The target is an acetyltransferase from Megamonas.

Target sequence: MVKLGDNVLVGPKVSFYTAIHPIDAKQREQWLVYAKPITVEDNVWIGGSATILGGVTIGKNAIVGAGAVVTKDVEPNTIVVGNPARVLRKITAEDSKKYQEELAKQKDVNKSEFDYCKPHTCDFNHELGKQNSQRI

Starting minibinder: QRYVELEIKSPNRLFGDSVTIDGVNISRKVLEFLRSRKRAAKKYNAEPIPLPDGSTLYLSKDGILRVIDRKNGRIIFIYEDRQ

Predicted starting complex, target first:
């Protein structure tokens, strides 16, 4: 089970692995496997190409750096990076302030549109129909 | 294990390109399809819906979505939060 909360941003090529195979080769020959759940809480941002291992909870508002390998729980309001992932720092109000200062320098500010299709402007059924019109 | 399970609290509140679980890719097109369907599961007859990536989508009355990966024979469950 992978459980995703609200406002979770999953970057491109992110992989979740829930299966736990034996370290012992004889047990692998017996096809033994079990699954540990992954929980991603609200407002988490998972950077592109990150890998999330089984049994991990990623706490609310946390950020997983691009290409990180998350092997342990991530505390809320925490940035983790690297392989294996380690705490870089906590998220603070200073982060919001710095982002606002940077926005004030920009000529044009838009919401991100590269991650999803807005519900009221997206014709998802039409795009599926073009690809599989005979089956839909 | 013959399937992967995915629970999404609110499909219209999930962002990004795709979700890959144990090598099974749930494409952006499938995720956008889920976002466009805000209505209760009772609108679907629980019949399988083939998807372009070779997966099959099932929606049950309890809001559980099942996606079968034809390449690996895996079933993916996608939940909507009913609160």
């Amino acid at each position: 089970m992978v459980k995703l909360g609200d406002n979770v941003l999953v970057g491109p090529k992110v992989s979740f692995y829930t299966a736990i195979h034996p370290i012992d080769a004889k047990q692998r020959e017996q096809w033994l496997v079990y699954a540990k759940p992954i929980t991603v809480e609200d407002n988490v941002w998972i950077g592109g190409s990150a890998t999330i291992l089984g049994g991990v909870t990623i706490g609310k508002n946390a950020i997983v750096g691009a290409g990180a390998v998350v092997t342990k729980d991530v505390e809320p309001n925490t940035i983790v990076v690297g392989n294996p992932a380690r705490v870089l720092r906590k998220i603070t109000a200073e982060d919001s302030k710095k982002y606002q200062e940077e926005l004030a320098k920009q000529k044009d500010v838009n919401k991100s549109e590269f991650d999803y299709c807005k519900p009221h402007t997206c014709d998802f059924n039409h795009e599926l129909g073009k690809q599989n019109s005979q089956r839909i | 294990q013959r399937y992967v399970e995915l629970e999404i609290k609110s499909p219209n509140r999930l962002f990004g390109d795709s979700v890959t679980i144990d090598g099974v890719n749930i494409s952006r097109k499938v995720l956008e399809f889920l976002r466009s369907r805000k209505r209760a599961a009772k609108k679907y007859n629980a019949e399988p819906i083939p998807l372009p990536d070779g997966s099959t989508l099932y929606l049950s009355k309890d809001g559980i979505l099942r996606v079968i990966d034809r390449k690996n024979g895996r079933i993916i469950f996608i939940y909507e939060d009913r609160q």

All structures and changes in binding described here are computed predictions, not measurements.

Problem 1. What happens when the binder takes R13→V and L14→Q in strand 2, with E32→T in helix 1?

Solution. The combination is predicted to be neutral, so the starting design remains the current lead. Unlike the start, however, the variant has a definite placement on the target. V13 rests against target L4 and V8, Q14 forms backbone hydrogen bonds with target V8 and V10 while touching L9, and T32 meets target F124. These contacts bring no clear overall gain.

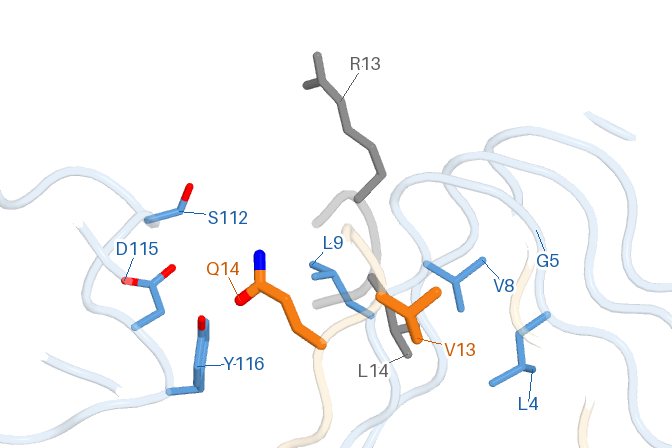
R13→V and L14→Q near target L4, V8 and L9, with old side chains gray, new ones orange and target residues blue. Dashes in these pictures mark polar contacts in a single prediction; the description keeps to bonds found in a majority of the models.

Problem 2. How does the loop substitution D22→W fare?

Solution. It is expected to reduce affinity. A small, acidic side chain becomes a bulky aromatic one, but neither design is placed reliably enough for contacts to explain the loss.

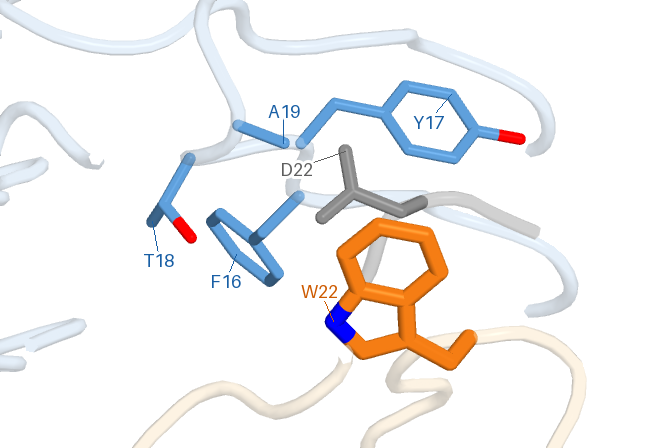
D22→W in superimposed binders, beside target F16, Y17, T18 and A19.

Problem 3. What follows from Y3→R in strand 1, with R28→E and E32→T in helix 1?

Solution. The variant underperforms the current lead in silico. It loses an aromatic ring and rearranges charges, but without a dependable complex the cause stays open.

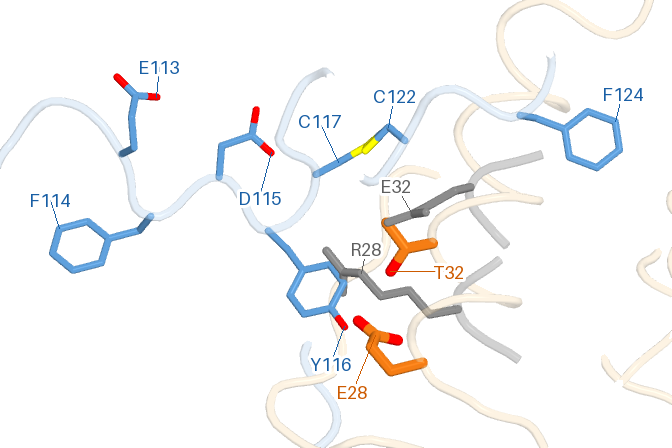
R28→E and E32→T near target F114, Y116 and F124.

Problem 4. What is the effect of L14→I and F15→P in strand 2, plus K29→A in helix 1?

Solution. Affinity is expected to stay about the same. Proline lacks a backbone NH and usually disturbs strands, but neither design docks convincingly, so there may be little to lose.

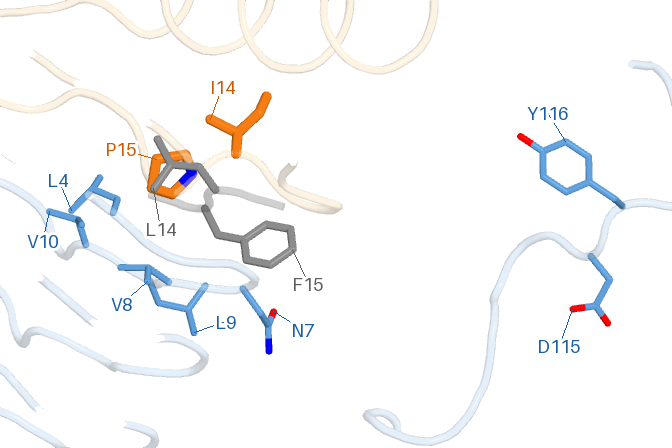
L14→I and F15→P beside target L4, V8, L9 and V10.

Problem 5. How does the binder respond to E5→Q in strand 1, with R28→P and F33→V in helix 1?

Solution. The set is predicted to be deleterious. Placement remains uncertain. Proline may disrupt the helix, though its effect cannot be separated from the others.

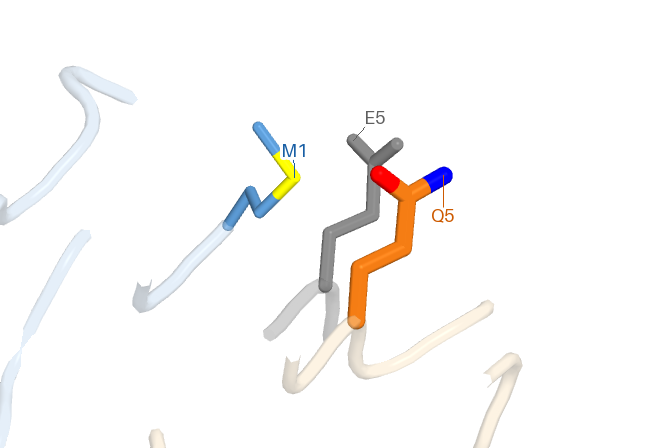
E5→Q beside target M1.

Problem 6. What comes of F15→H in strand 2, with T20→V and I21→M in the following loop?

Solution. These substitutions are expected to hurt. Position 15 becomes more polar, 20 loses its hydroxyl and 21 loses its branching, but no trustworthy contacts show which matters.

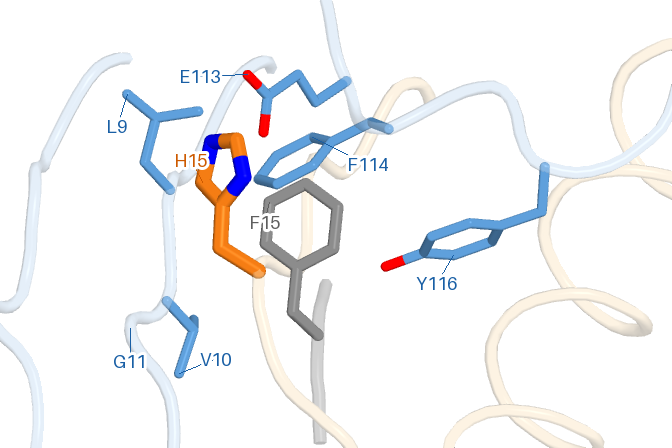
F15→H in superimposed binders, near target L9, V10 and G11.

Problem 7. What about R13→K in strand 2, K29→L in helix 1 and L51→F in strand 3?

Solution. The trio is predicted to be harmless but no real improvement, and it is not kept. Lysine preserves a long, positive side chain at binder position 13, and the docking stays unresolved.

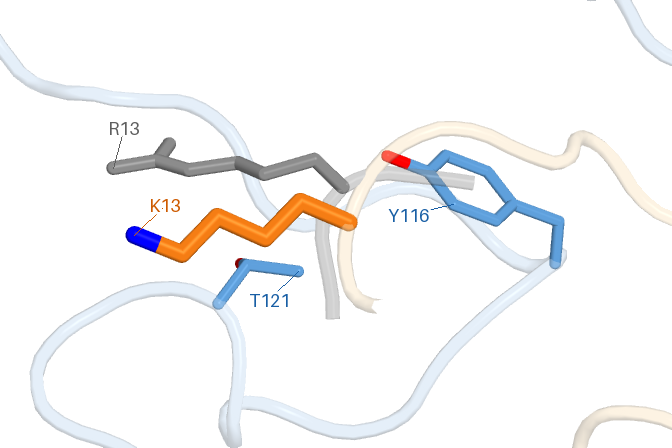
R13→K in superimposed binders, near target Y116 and T121.

Problem 8. How do E7→H in strand 1 and K29→R and R35→E in helix 1 affect binding?

Solution. Together they are expected to reduce affinity. They redistribute charge, but with no reliable placement, the loss cannot be traced to a particular interaction.

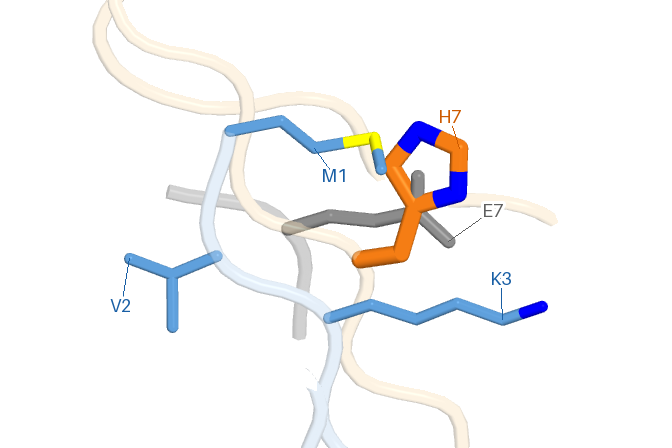
E7→H beside target M1, V2 and K3.

Problem 9. What do three aromatic substitutions do: L6→Y in strand 1, and R28→Y and R35→F in helix 1?

Solution. They are predicted to be harmful. Rings offer broad surfaces for burial, yet these produce no settled interface, leaving the decline unexplained.

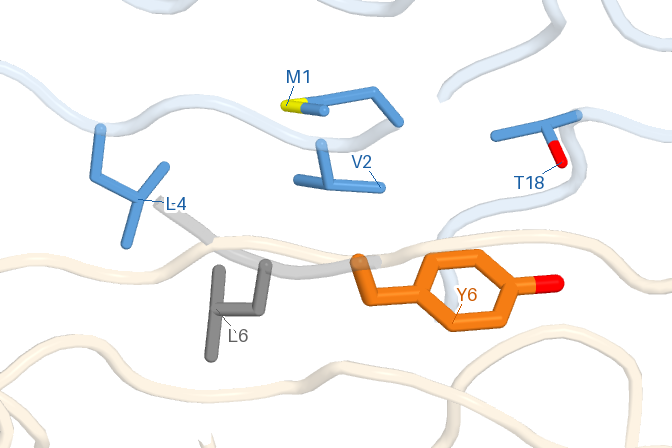
L6→Y near target M1, V2, L4 and T18.

Problem 10. What happens when D22→R reverses a charge in the binder's loop?

Solution. Arginine is expected to hurt, so the starting design is still the current lead. Again there are no dependable contacts. Since tryptophan also underperforms, this position may favor aspartate's small size or its ability to accept hydrogen bonds.

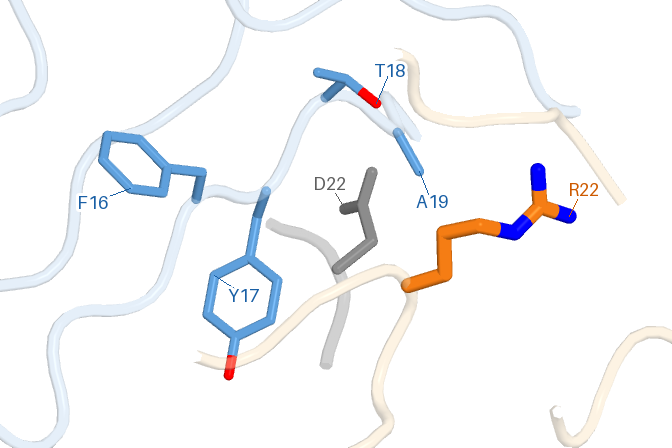
D22→R beside target F16, Y17, T18 and A19.

Problem 11. How does the binder fare with R13→V in strand 2, R28→E in helix 1 and R66→Q in strand 5?

Solution. The combination is expected to enhance affinity greatly, and it becomes the current lead. The binder now has a defined position, with V13 grazing target G5, V8 and C117, while E28 and Q66 make no lasting target contact.

Valine favors strands and may fit this largely nonpolar patch better than arginine. It also appears in trial 1, the only earlier variant to dock clearly. That trial is neutral, however, and here three arginines go at once, so no single substitution earns the credit.

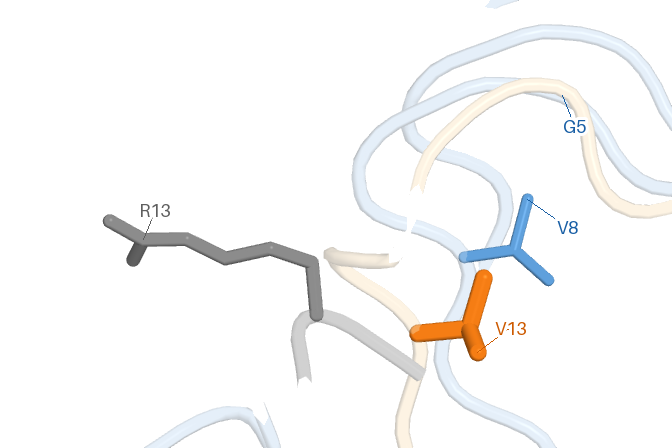
R13→V in superimposed binders, beside target G5 and V8.

Problem 12. What does L14→Q alone do in strand 2 of the current lead?

Solution. It is predicted to be beneficial and is carried forward. Leucine and glutamine both make backbone hydrogen bonds with target V8 and V10 and lie against target L9 and Y116, so the contacts do not explain the gain. Glutamine may suit a partly exposed site, offering its methylenes to the target and its amide to water. Its presence in neutral trial 1 suggests that the accompanying substitutions matter.

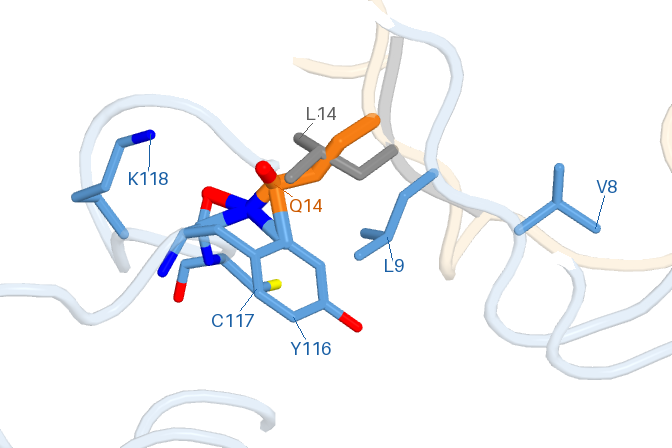
L14→Q beside target V8, L9 and Y116.

Problem 13. What results from S18→G in a loop, with K29→I and F33→H in helix 1?

Solution. In silico, this variant underperforms the current lead. Like serine, G18 only brushes target K13 and V14, and neither helix position engages the target consistently, before or after. The cost may lie within the binder, for example in exchanging a hydrophobic phenylalanine for a more polar histidine.

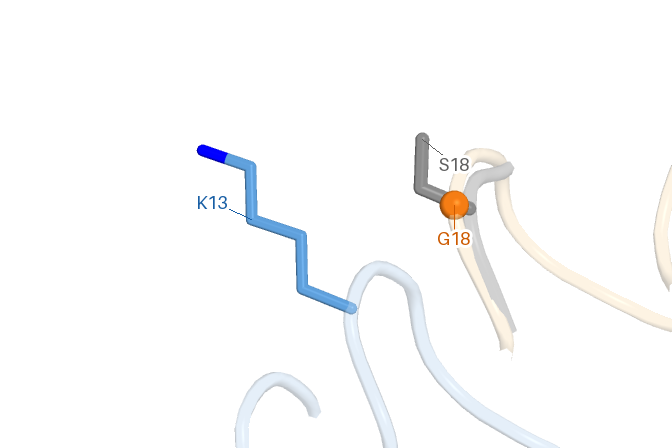
S18→G beside target K13.

Problem 14. What is the effect of three methionines, E7→M in strand 1 and P11→M and D17→M in loops?

Solution. They are predicted to be strongly deleterious. M7 keeps the backbone hydrogen bonds to target V2 and L4 and the contact with target M1, and also touches target K3. M17 keeps its backbone bond to target K13, while position 11 has no persistent partner either way.

Although these bonds survive, the binder shifts on the target. Losing two negative charges and a loop-stiffening proline may alter how it sits, but the individual effects are unknown.

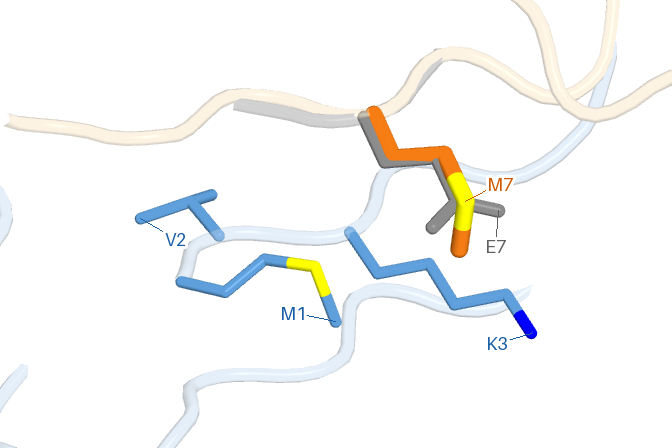
E7→M beside target M1, V2 and K3.

Problem 15. What happens with V13→R in strand 2, P50→K in strand 3 and Q66→R in strand 5?

Solution. This set is expected to reduce affinity sharply. In the current lead, V13 lightly touches target G5 and V8, while P50 and Q66 have no regular target partners. The variant loses its defined placement altogether. Two substitutions from trial 11 are reversed, which supports the inference that bulk at position 13, added positive charge, or both are unfavorable, although losing P50 could also contribute.

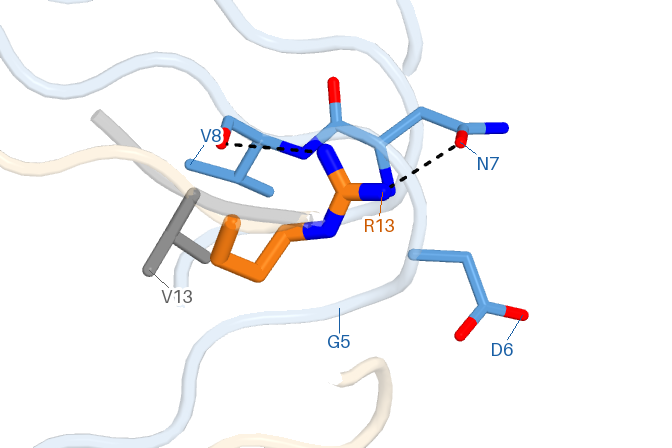
V13→R near target G5, D6, N7 and V8.

Problem 16. How do I8→V in strand 1, D22→L in a loop and L34→A in helix 1 fare?

Solution. They are predicted to be very harmful, and the binder no longer docks reliably. In the current lead, D22 pairs its backbone with target F16, lies against target Y17 and T18, and hydrogen bonds to the side chain of target T18 and the backbone of T18 and A19.

Leucine's side chain cannot form hydrogen bonds, so a need for aspartate would fit this result and trials 2 and 10. Binder I8 only skims target L4 and L34 has no stable target contact, but shrinking both could also loosen the binder's core.

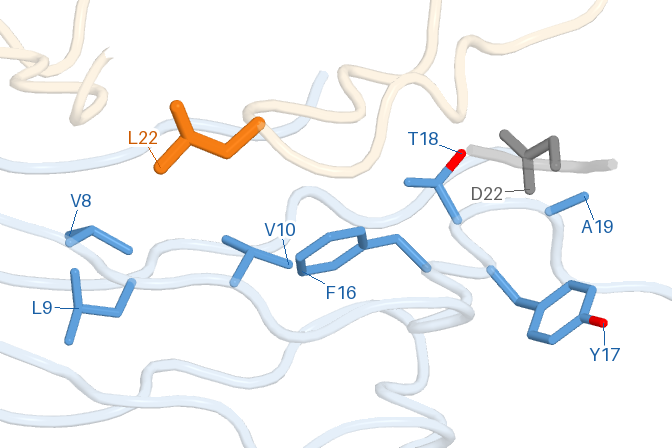
D22→L, overlaid on the earlier complex, near target F16, Y17, T18 and A19.

Problem 17. What does the loop substitution E47→V do?

Solution. It is expected to hurt. Neither residue keeps contact with the target, so the interface offers no explanation. Glutamate may better suit the loop's shape or the binder's overall charge.

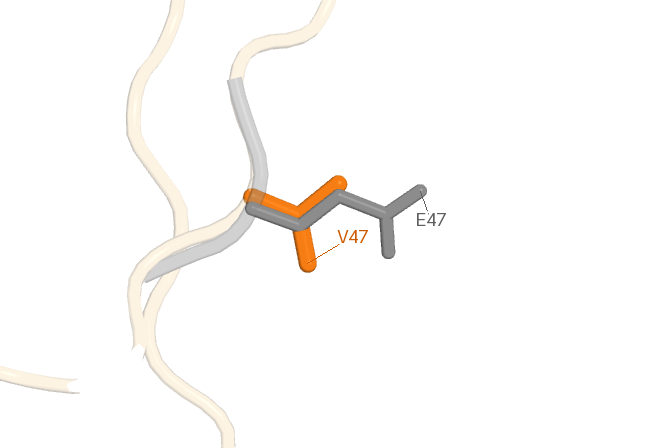
E47→V, with no target residue close enough to draw.

Problem 18. What results from S18→G in a loop, with K29→M and E32→T in helix 1?

Solution. The combination is predicted to be helpful and becomes the current lead. Contacts do not reveal why: position 18 still brushes target K13 and V14, and positions 29 and 32 still lack a consistent target partner. Glycine might let the loop bend more easily, and methionine suits helices. Yet S18→G also appears in the unfavorable trial 13, so the different outcomes trace to the accompanying helix substitutions, and glycine's own contribution is unknown.

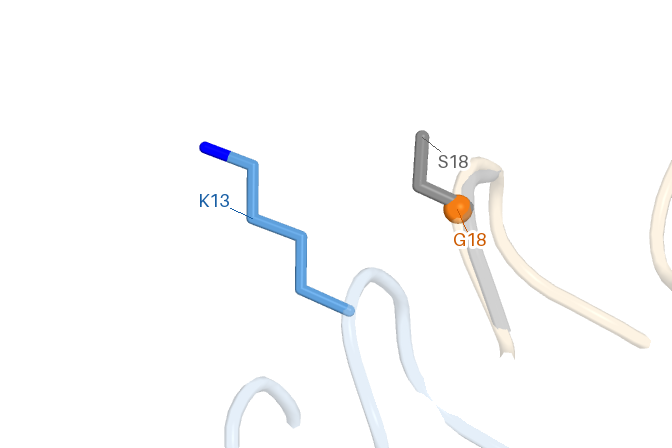
S18→G next to target K13.

The best design overall comes from trial 18 and far outperforms the start in silico. It carries R13→V, L14→Q, S18→G, R28→E, K29→M, E32→T and R66→Q, and its interface is predicted with confidence.

Final sequence: QRYVELEIKSPNVQFGDGVTIDGVNISEMVLTFLRSRKRAAKKYNAEPIPLPDGSTLYLSKDGILQVIDRKNGRIIFIYEDRQ

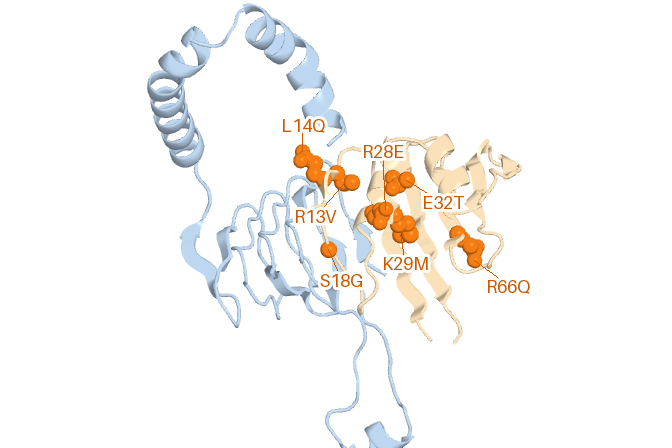
The whole final complex, with the target pale blue, the binder pale orange and side chains that differ from the start as orange spheres.

The predictions favor a binder that pairs its backbone with the target's N-terminal stretch. Binder E5, E7 and K9 hydrogen bond along target V2 and L4. Binder N12, Q14 and G16 continue along target N7, V8 and V10, and binder D17, T20 and D22 along target K13, V14 and F16.

Hydrophobic side chains accompany this pairing: binder L6, I8, F15, V19 and I21 together cover target V2, L4, V10, V14 and F16. Polar side chains add specific links, with binder K9 forming a salt bridge to target D42, and the small hydroxyl-bearing S10 and T20 bonding to target D6 and S15, respectively. These roles come from the modelled complex and are not tested singly.

Single substitutions give the firmest preferences: aspartate over tryptophan or arginine at binder position 22, facing target T18 and A19; glutamine over leucine at 14; and glutamate over valine at 47, away from the interface. Combined substitutions more tentatively favor a compact valine at 13 and fewer positive charges. The predictions argue against replacing D22, restoring arginines at 13 and 66 alongside a lysine at 50, or turning E7, P11 and D17 into methionines together, even though that leaves the backbone bonds at 7 and 17 intact.